The surface that this nanobody covered was a largely hydrophobic stretch of helices, with a few charged side chains and a polar loop, on a ribbon-helix-helix domain-containing protein from Alphaproteobacteria. Every structure and binding effect described here was computed, and none was measured.

Target sequence: MTYLHTSTLAPDHLHGGSPRPNPASTGRRLKRNVCVGNRRTTIVLEAYVWDCIDSMLSRENVTLDAFCNMVETARRHSSMASSARLVVLAYFRLL

Starting nanobody: QVQLVESGGGLVQPGGSLRLSCAASGSGIFIIDMGWYRQAPGEQRESVASMDLFGSTKYADSVKGRFTISRDNAKNTVALQMNSLKPEDTAVYYCHAFAFYRGRFSDYWGQGTQVTVSS

Here is the predicted structure of the unmutated complex.
Amino acid sequence: MTYLHTSTLAPDHLHGGSPRPNPASTGRRLKRNVCVGNRRTTIVLEAYVWDCIDSMLSRENVTLDAFCNMVETARRHSSMASSARLVVLAYFRLL
Amino acid sequence: QVQLVESGGGLVQPGGSLRLSCAASGSGIFIIDMGWYRQAPGEQRESVASMDLFGSTKYADSVKGRFTISRDNAKNTVALQMNSLKPEDTAVYYCHAFAFYRGRFSDYWGQGTQVTVSS
């Protein structure tokens, strides 16, 4: 082989020439409709958070509606979205 | 600010039953796990039973089939029904909660309630 250049470019080089990455943490907000008690409501969370929630629900064999009812029962002053984030964060932290 | 208050301890004969209760207080507390630990004289504190927000339970092997944990998330309470008690169950029982409060996750402990199983 005639060359062994590792194309280790300086970081400012990558900023100027690279396409915009599509990272997993895009922050794109997605909404889901759920039933809490006997009412319908909409929860809006980042796509990454929904992915974590879905993983948790699959591991626990729990529906989204059931999860949201548990969160509603347990939350006090926090919104449903904030409380759901706390639960899923705590869940994976404790694994 | 956060208080866990146990009740229901006491003296009981072998084969008897007791029910422990614990209530957590603290405006804005969000409890993830609640449960019970115990400590006998000269021993380390050990986990007895716990329940997460989903109702999933864990028990120490020494109490399985004899103890039942229950939880009321709306009231932030946990209870431990202890049946078929043995002298080796003699210990101070502590309520425990893992919770989010004032911007951080932390463990909270009660002051303990004595359970004595003796003839």

Residues are numbered sequentially along each chain, without an antibody numbering scheme. Each step made one or more swaps in the incumbent, the best nanobody so far, and compared the result with it.

The first step was F105Y in CDR3, where the phenylalanine rested against target L89 and A90. The variant ranked lower, and the starting design stayed. No reliable bound arrangement emerged, so the cause was uncertain, but a hydroxyl may have been unwelcome beside these nonpolar side chains.

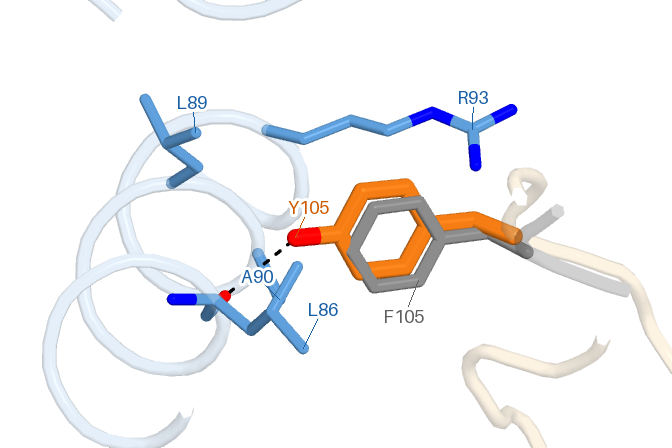
F105Y beside target L86, L89, A90 and R93, with the old side chain in gray, the new one in orange and target residues in blue. Throughout, dashed lines are the polar contacts of just the one model drawn; the description keeps to bonds found in a majority of the models.

Next came F98L, at a CDR3 ring that leaned on target L94. This swap was expected to hurt and was dropped. The nanobody could not be placed with confidence; perhaps leucine, though also hydrophobic, lacked the shape that fitted there.

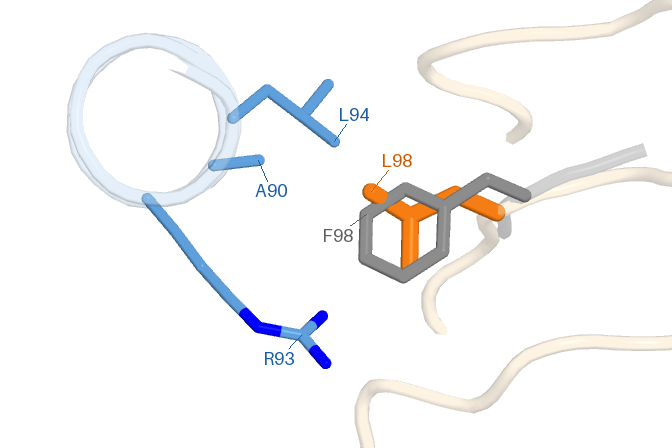
F98L with target A90, R93 and L94.

In CDR1, G28E replaced a glycine that only grazed target H77. The variant was predicted to bind better and became the incumbent. The glutamate also just brushed H77, so direct contacts did not explain the gain. Its negative charge may have suited a target loop that carries R75 and R76.

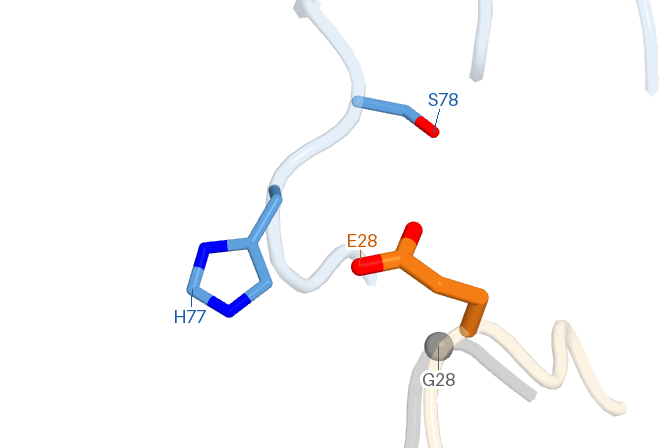
G28E near target H77 and S78.

With E28 in place, F105L changed the CDR3 ring that now lay against target A90 and R93. It scored below the incumbent and gave no dependable model of the complex. Together with the tyrosine result, this suggested a preference for a plain aromatic ring.

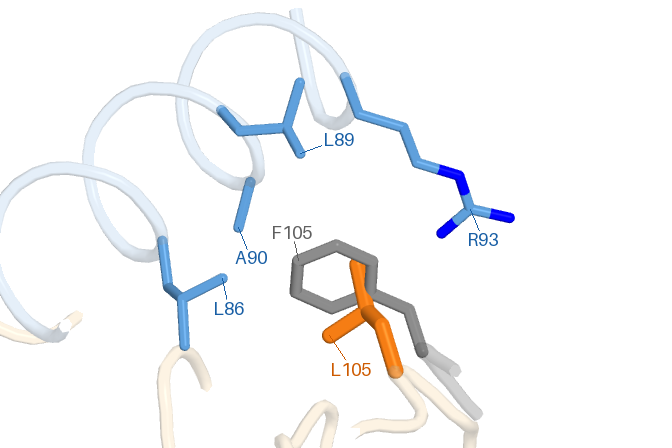
F105L with target L86, L89, A90 and R93.

L53F altered a CDR2 leucine whose partner was target V87. The swap was predicted to stabilize the complex greatly and was carried forward. The phenylalanine kept V87 and also reached target F67, M70, V71 and A74. It probably filled a hydrophobic hollow that leucine had left partly empty, shielding more nonpolar surface from water.

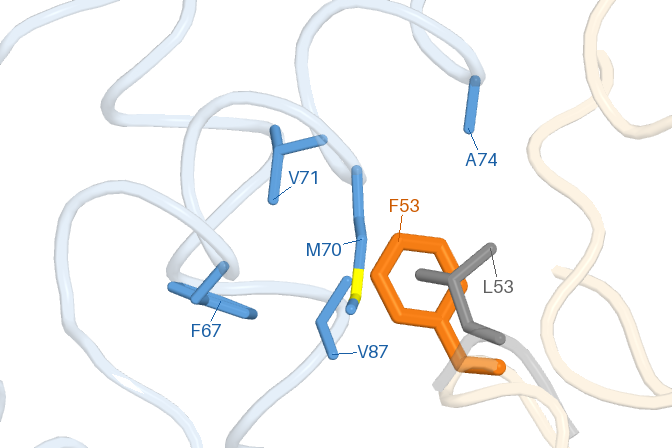
L53F among target F67, M70, V71, A74 and V87.

R102G removed a CDR3 arginine that had no lasting contact with the target. The variant ranked far lower, and its position on the target was uncertain. Contacts offered no explanation. Glycine may have loosened the loop that presents the binder's F98, F100 and F105, since a residue can matter without touching the target.

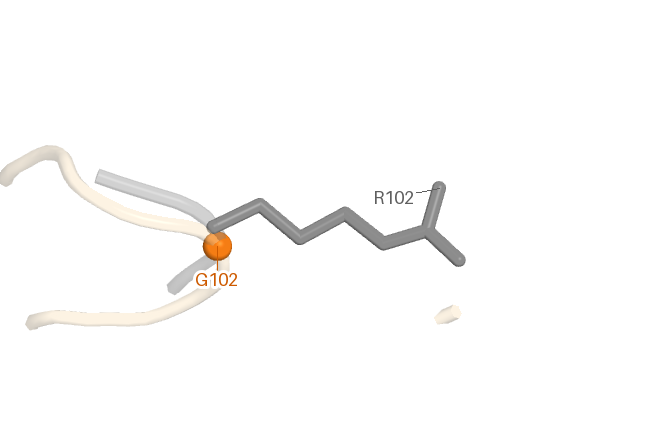
R102G, with the variant superimposed on the earlier design's pose and no target residue near enough to draw.

The following step combined I32L/Y101V/F105L. In CDR1, I32 sat against target V87 and A90; in CDR3, Y101 had no regular partner, while F105 met target L86, L89 and A90. The combination was predicted to bind much worse. L32 kept the same partners, but L105 only skimmed A90. Elsewhere, binder F100 gained target A90, while binder F30 lost target L86 and binder F98 lost target R93. F105L, already unfavorable alone, probably contributed, but the shares of the three swaps could not be separated.

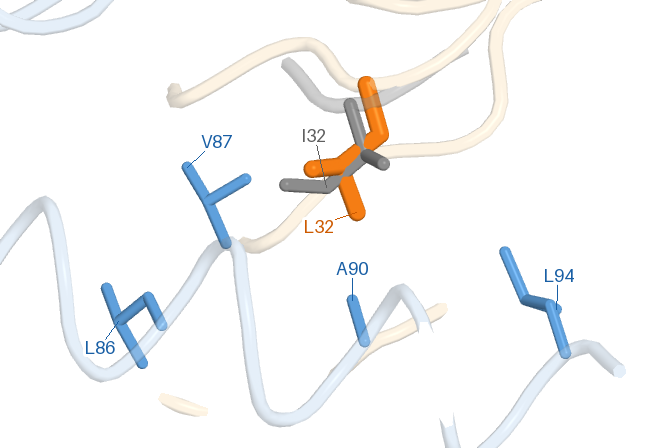
I32L with target L86, V87, A90 and L94.

F98W enlarged the CDR3 ring that lay along target R93 and L94. It scored far below the incumbent. Tryptophan touched the same residues, so the contacts left the loss unexplained. With both a smaller and a larger side chain faring poorly, the site seemed to favor the size and shape of phenylalanine.

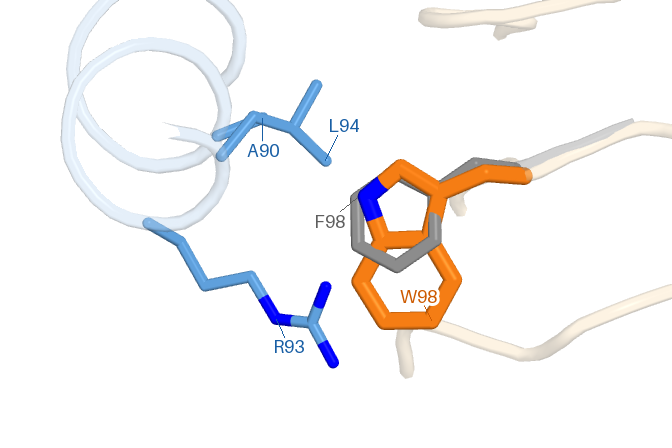
F98W beside target A90, R93 and L94.

E28S/F54L/F100K made a swap in each CDR. E28 lightly touched target H77, F54 nestled among target M56, E60, V62, F67, M70 and Y91, and F100 met target L86. The set was predicted to destabilize the complex severely, and no trustworthy binding geometry was found. Losing two aromatic rings and the previously favorable glutamate was a plausible cause, though this step isolated none of them.

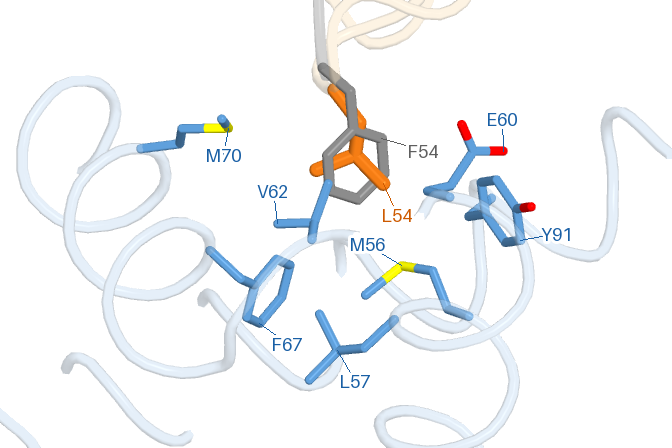
F54L among target M56, L57, E60, V62, F67, M70 and Y91.

F30L exchanged a CDR1 ring that spanned target A74, R75, S83, L86 and V87. The variant ranked about level with the incumbent, which kept its place and its F30. Leucine held on to only A74 and L86. A smaller hydrophobic side chain apparently supplied most of what this position needed, so fewer contacts need not mean a poorer design.

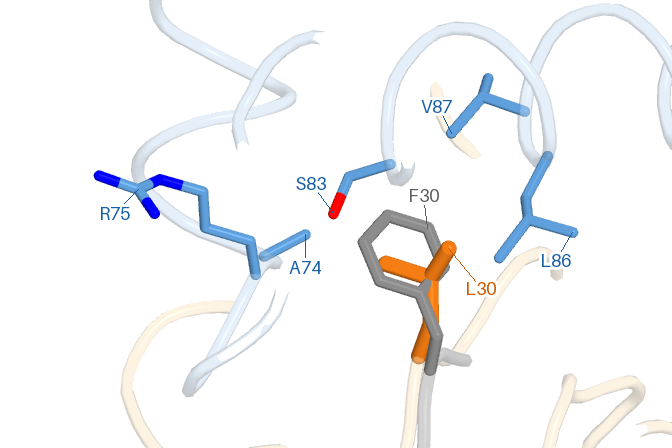
F30L with target A74, R75, S83, L86 and V87.

Another step joined F30K/F54L/F98Y. F30 had covered the patch around target A74 and L86, F54 the one around target M56, F67 and Y91, and F98 had touched target R93 and L94. These swaps were expected to hurt badly, and the modelled complex was too uncertain to interpret. An added charge, a lost ring and an added hydroxyl could each have disturbed nonpolar packing.

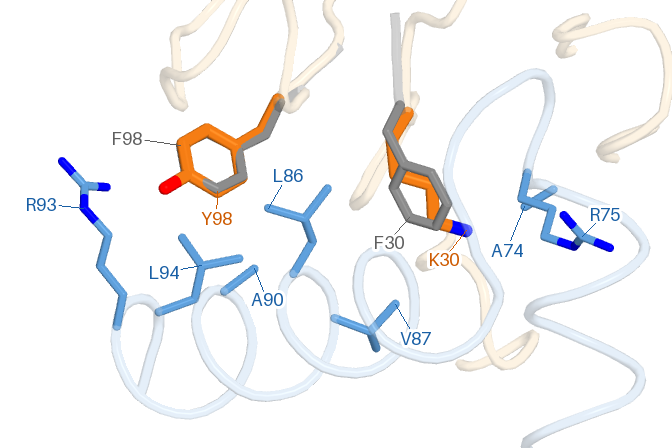
F30K and F98Y, with the variant overlaid on the earlier design's pose, near target A74, R75, L86, V87, A90, R93 and L94.

F53G took away the CDR2 side chain lodged among target F67, M70, V71, A74 and V87. The variant was predicted to bind far worse and had no convincing placement. The order at this position, phenylalanine ahead of both leucine and glycine, fitted the idea of a hollow that rewards being filled.

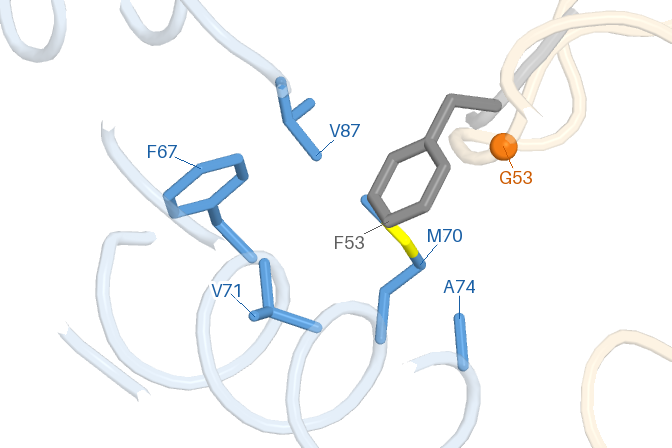
F53G with target F67, M70, V71, A74 and V87.

F54L was then made alone, at the CDR2 ring surrounded by target M56, E60, V62, F67, M70 and Y91. It ranked far lower, with no reliable new contacts to inspect. Leucine was probably unable to match the ring's broad fit among methionines and aromatics. This swap could by itself account for the large losses in both combinations that contained it, leaving the individual effects of its companions unknown.

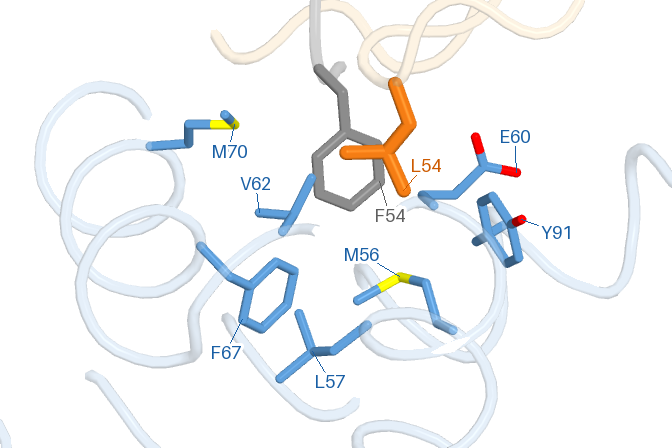
F54L beside target M56, L57, E60, V62, F67, M70 and Y91.

F30R put arginine in place of the CDR1 ring that contacted target A74, R75, S83, L86 and V87. The swap was predicted to destabilize the complex strongly. Arginine retained L86 and formed a hydrogen bond to target S78, but gave up the other contacts. The bond evidently did not repay the likely cost of bringing a positive charge onto a mostly nonpolar patch near target R75.

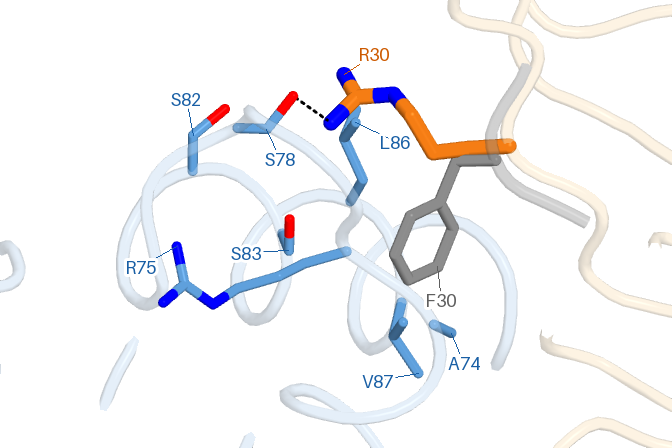
F30R with target A74, R75, S78, S83, L86 and V87.

F30Y added a hydroxyl to that same ring, between target A74, L86 and their neighbors. The variant scored far below the incumbent, and how it would sit on the target was unresolved. Since leucine had been tolerated, nonpolar character seemed to matter more here than aromaticity; the hydroxyl may have lacked room or a bonding partner.

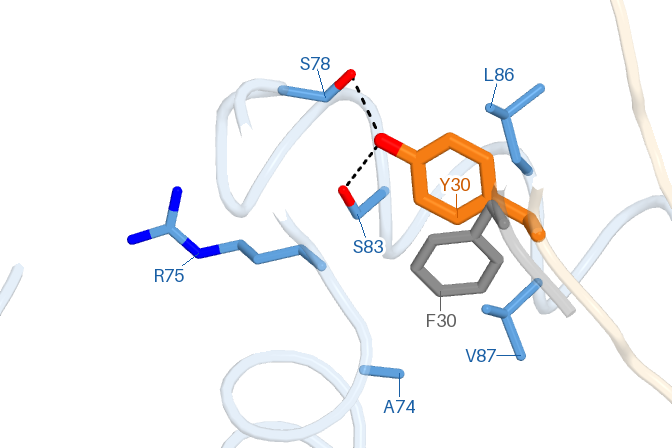
F30Y near target A74, R75, S78, S83, L86 and V87.

I29L/D33N/D52N changed two CDR1 residues and one in CDR2. I29 had no persistent target contact, D33 grazed target L94, and D52 sat close to the like charge of target E60. The variant ranked higher and became the incumbent. L29 still had no steady partner and N33 still only brushed L94, but N52 formed a hydrogen bond to E60. Binder E28 also settled against target H77, hydrogen bonding to its side chain and backbone. Trading repulsion for a hydrogen bond was a likely source of the gain, although none of these swaps was tested alone.

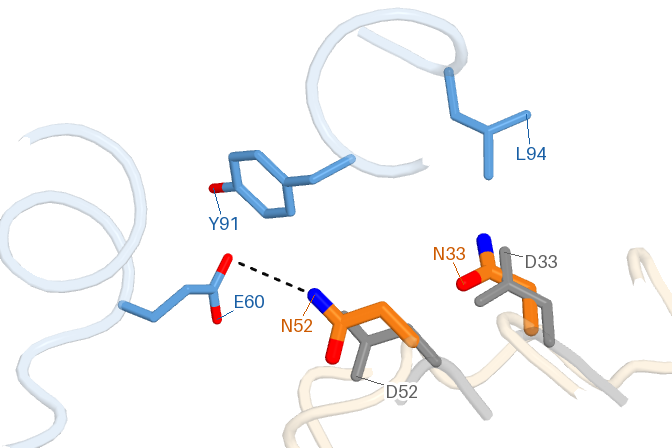
D52N and D33N with target E60, Y91 and L94.

That incumbent was the best design overall. It carried G28E/I29L/D33N/D52N/L53F, had a confidently modelled interface, and was predicted to bind far better than the starting nanobody.

Final nanobody: QVQLVESGGGLVQPGGSLRLSCAASGSELFIINMGWYRQAPGEQRESVASMNFFGSTKYADSVKGRFTISRDNAKNTVALQMNSLKPEDTAVYYCHAFAFYRGRFSDYWGQGTQVTVSS

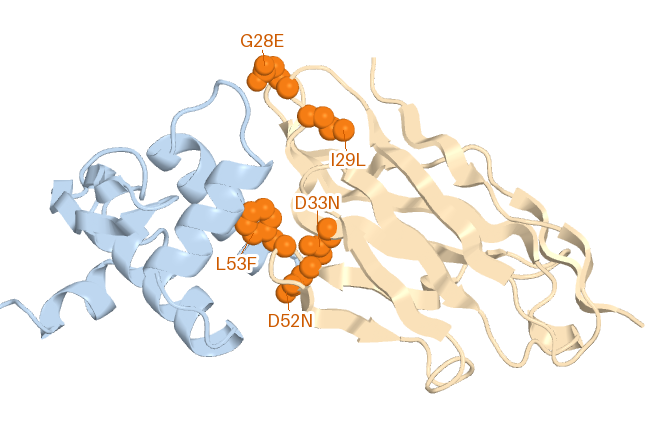
The whole final complex, with the target in pale blue, the binder in pale orange and the side chains that differ from the start as orange spheres.

For this target, the predictions favored a binder with a closely fitted hydrophobic center. In CDR2 that meant two phenylalanines, F53 against target F67, M70, V71, A74 and V87, and F54 in the neighboring patch around target M56, L57 and Y91. In CDR1, position 30 needed a nonpolar side chain, either phenylalanine or leucine, while I32 covered target V87 and A90. In CDR3, phenylalanine outranked the alternatives tried at 98 and 105, and with F100 these rings lined target L86, A90, R93 and L94.

Around that center, the predictions favored polar groups matched to their neighbors: glutamate at binder position 28 by target H77, and neutral hydrogen bond donors, binder N52 and S56, facing target E60, where an acidic partner was probably a liability. They disfavored shrinking the rings at 53, 54 or 105, resizing the one at 98, adding a hydroxyl at 30 or 105, placing a positive charge at 30, and putting glycine at 102.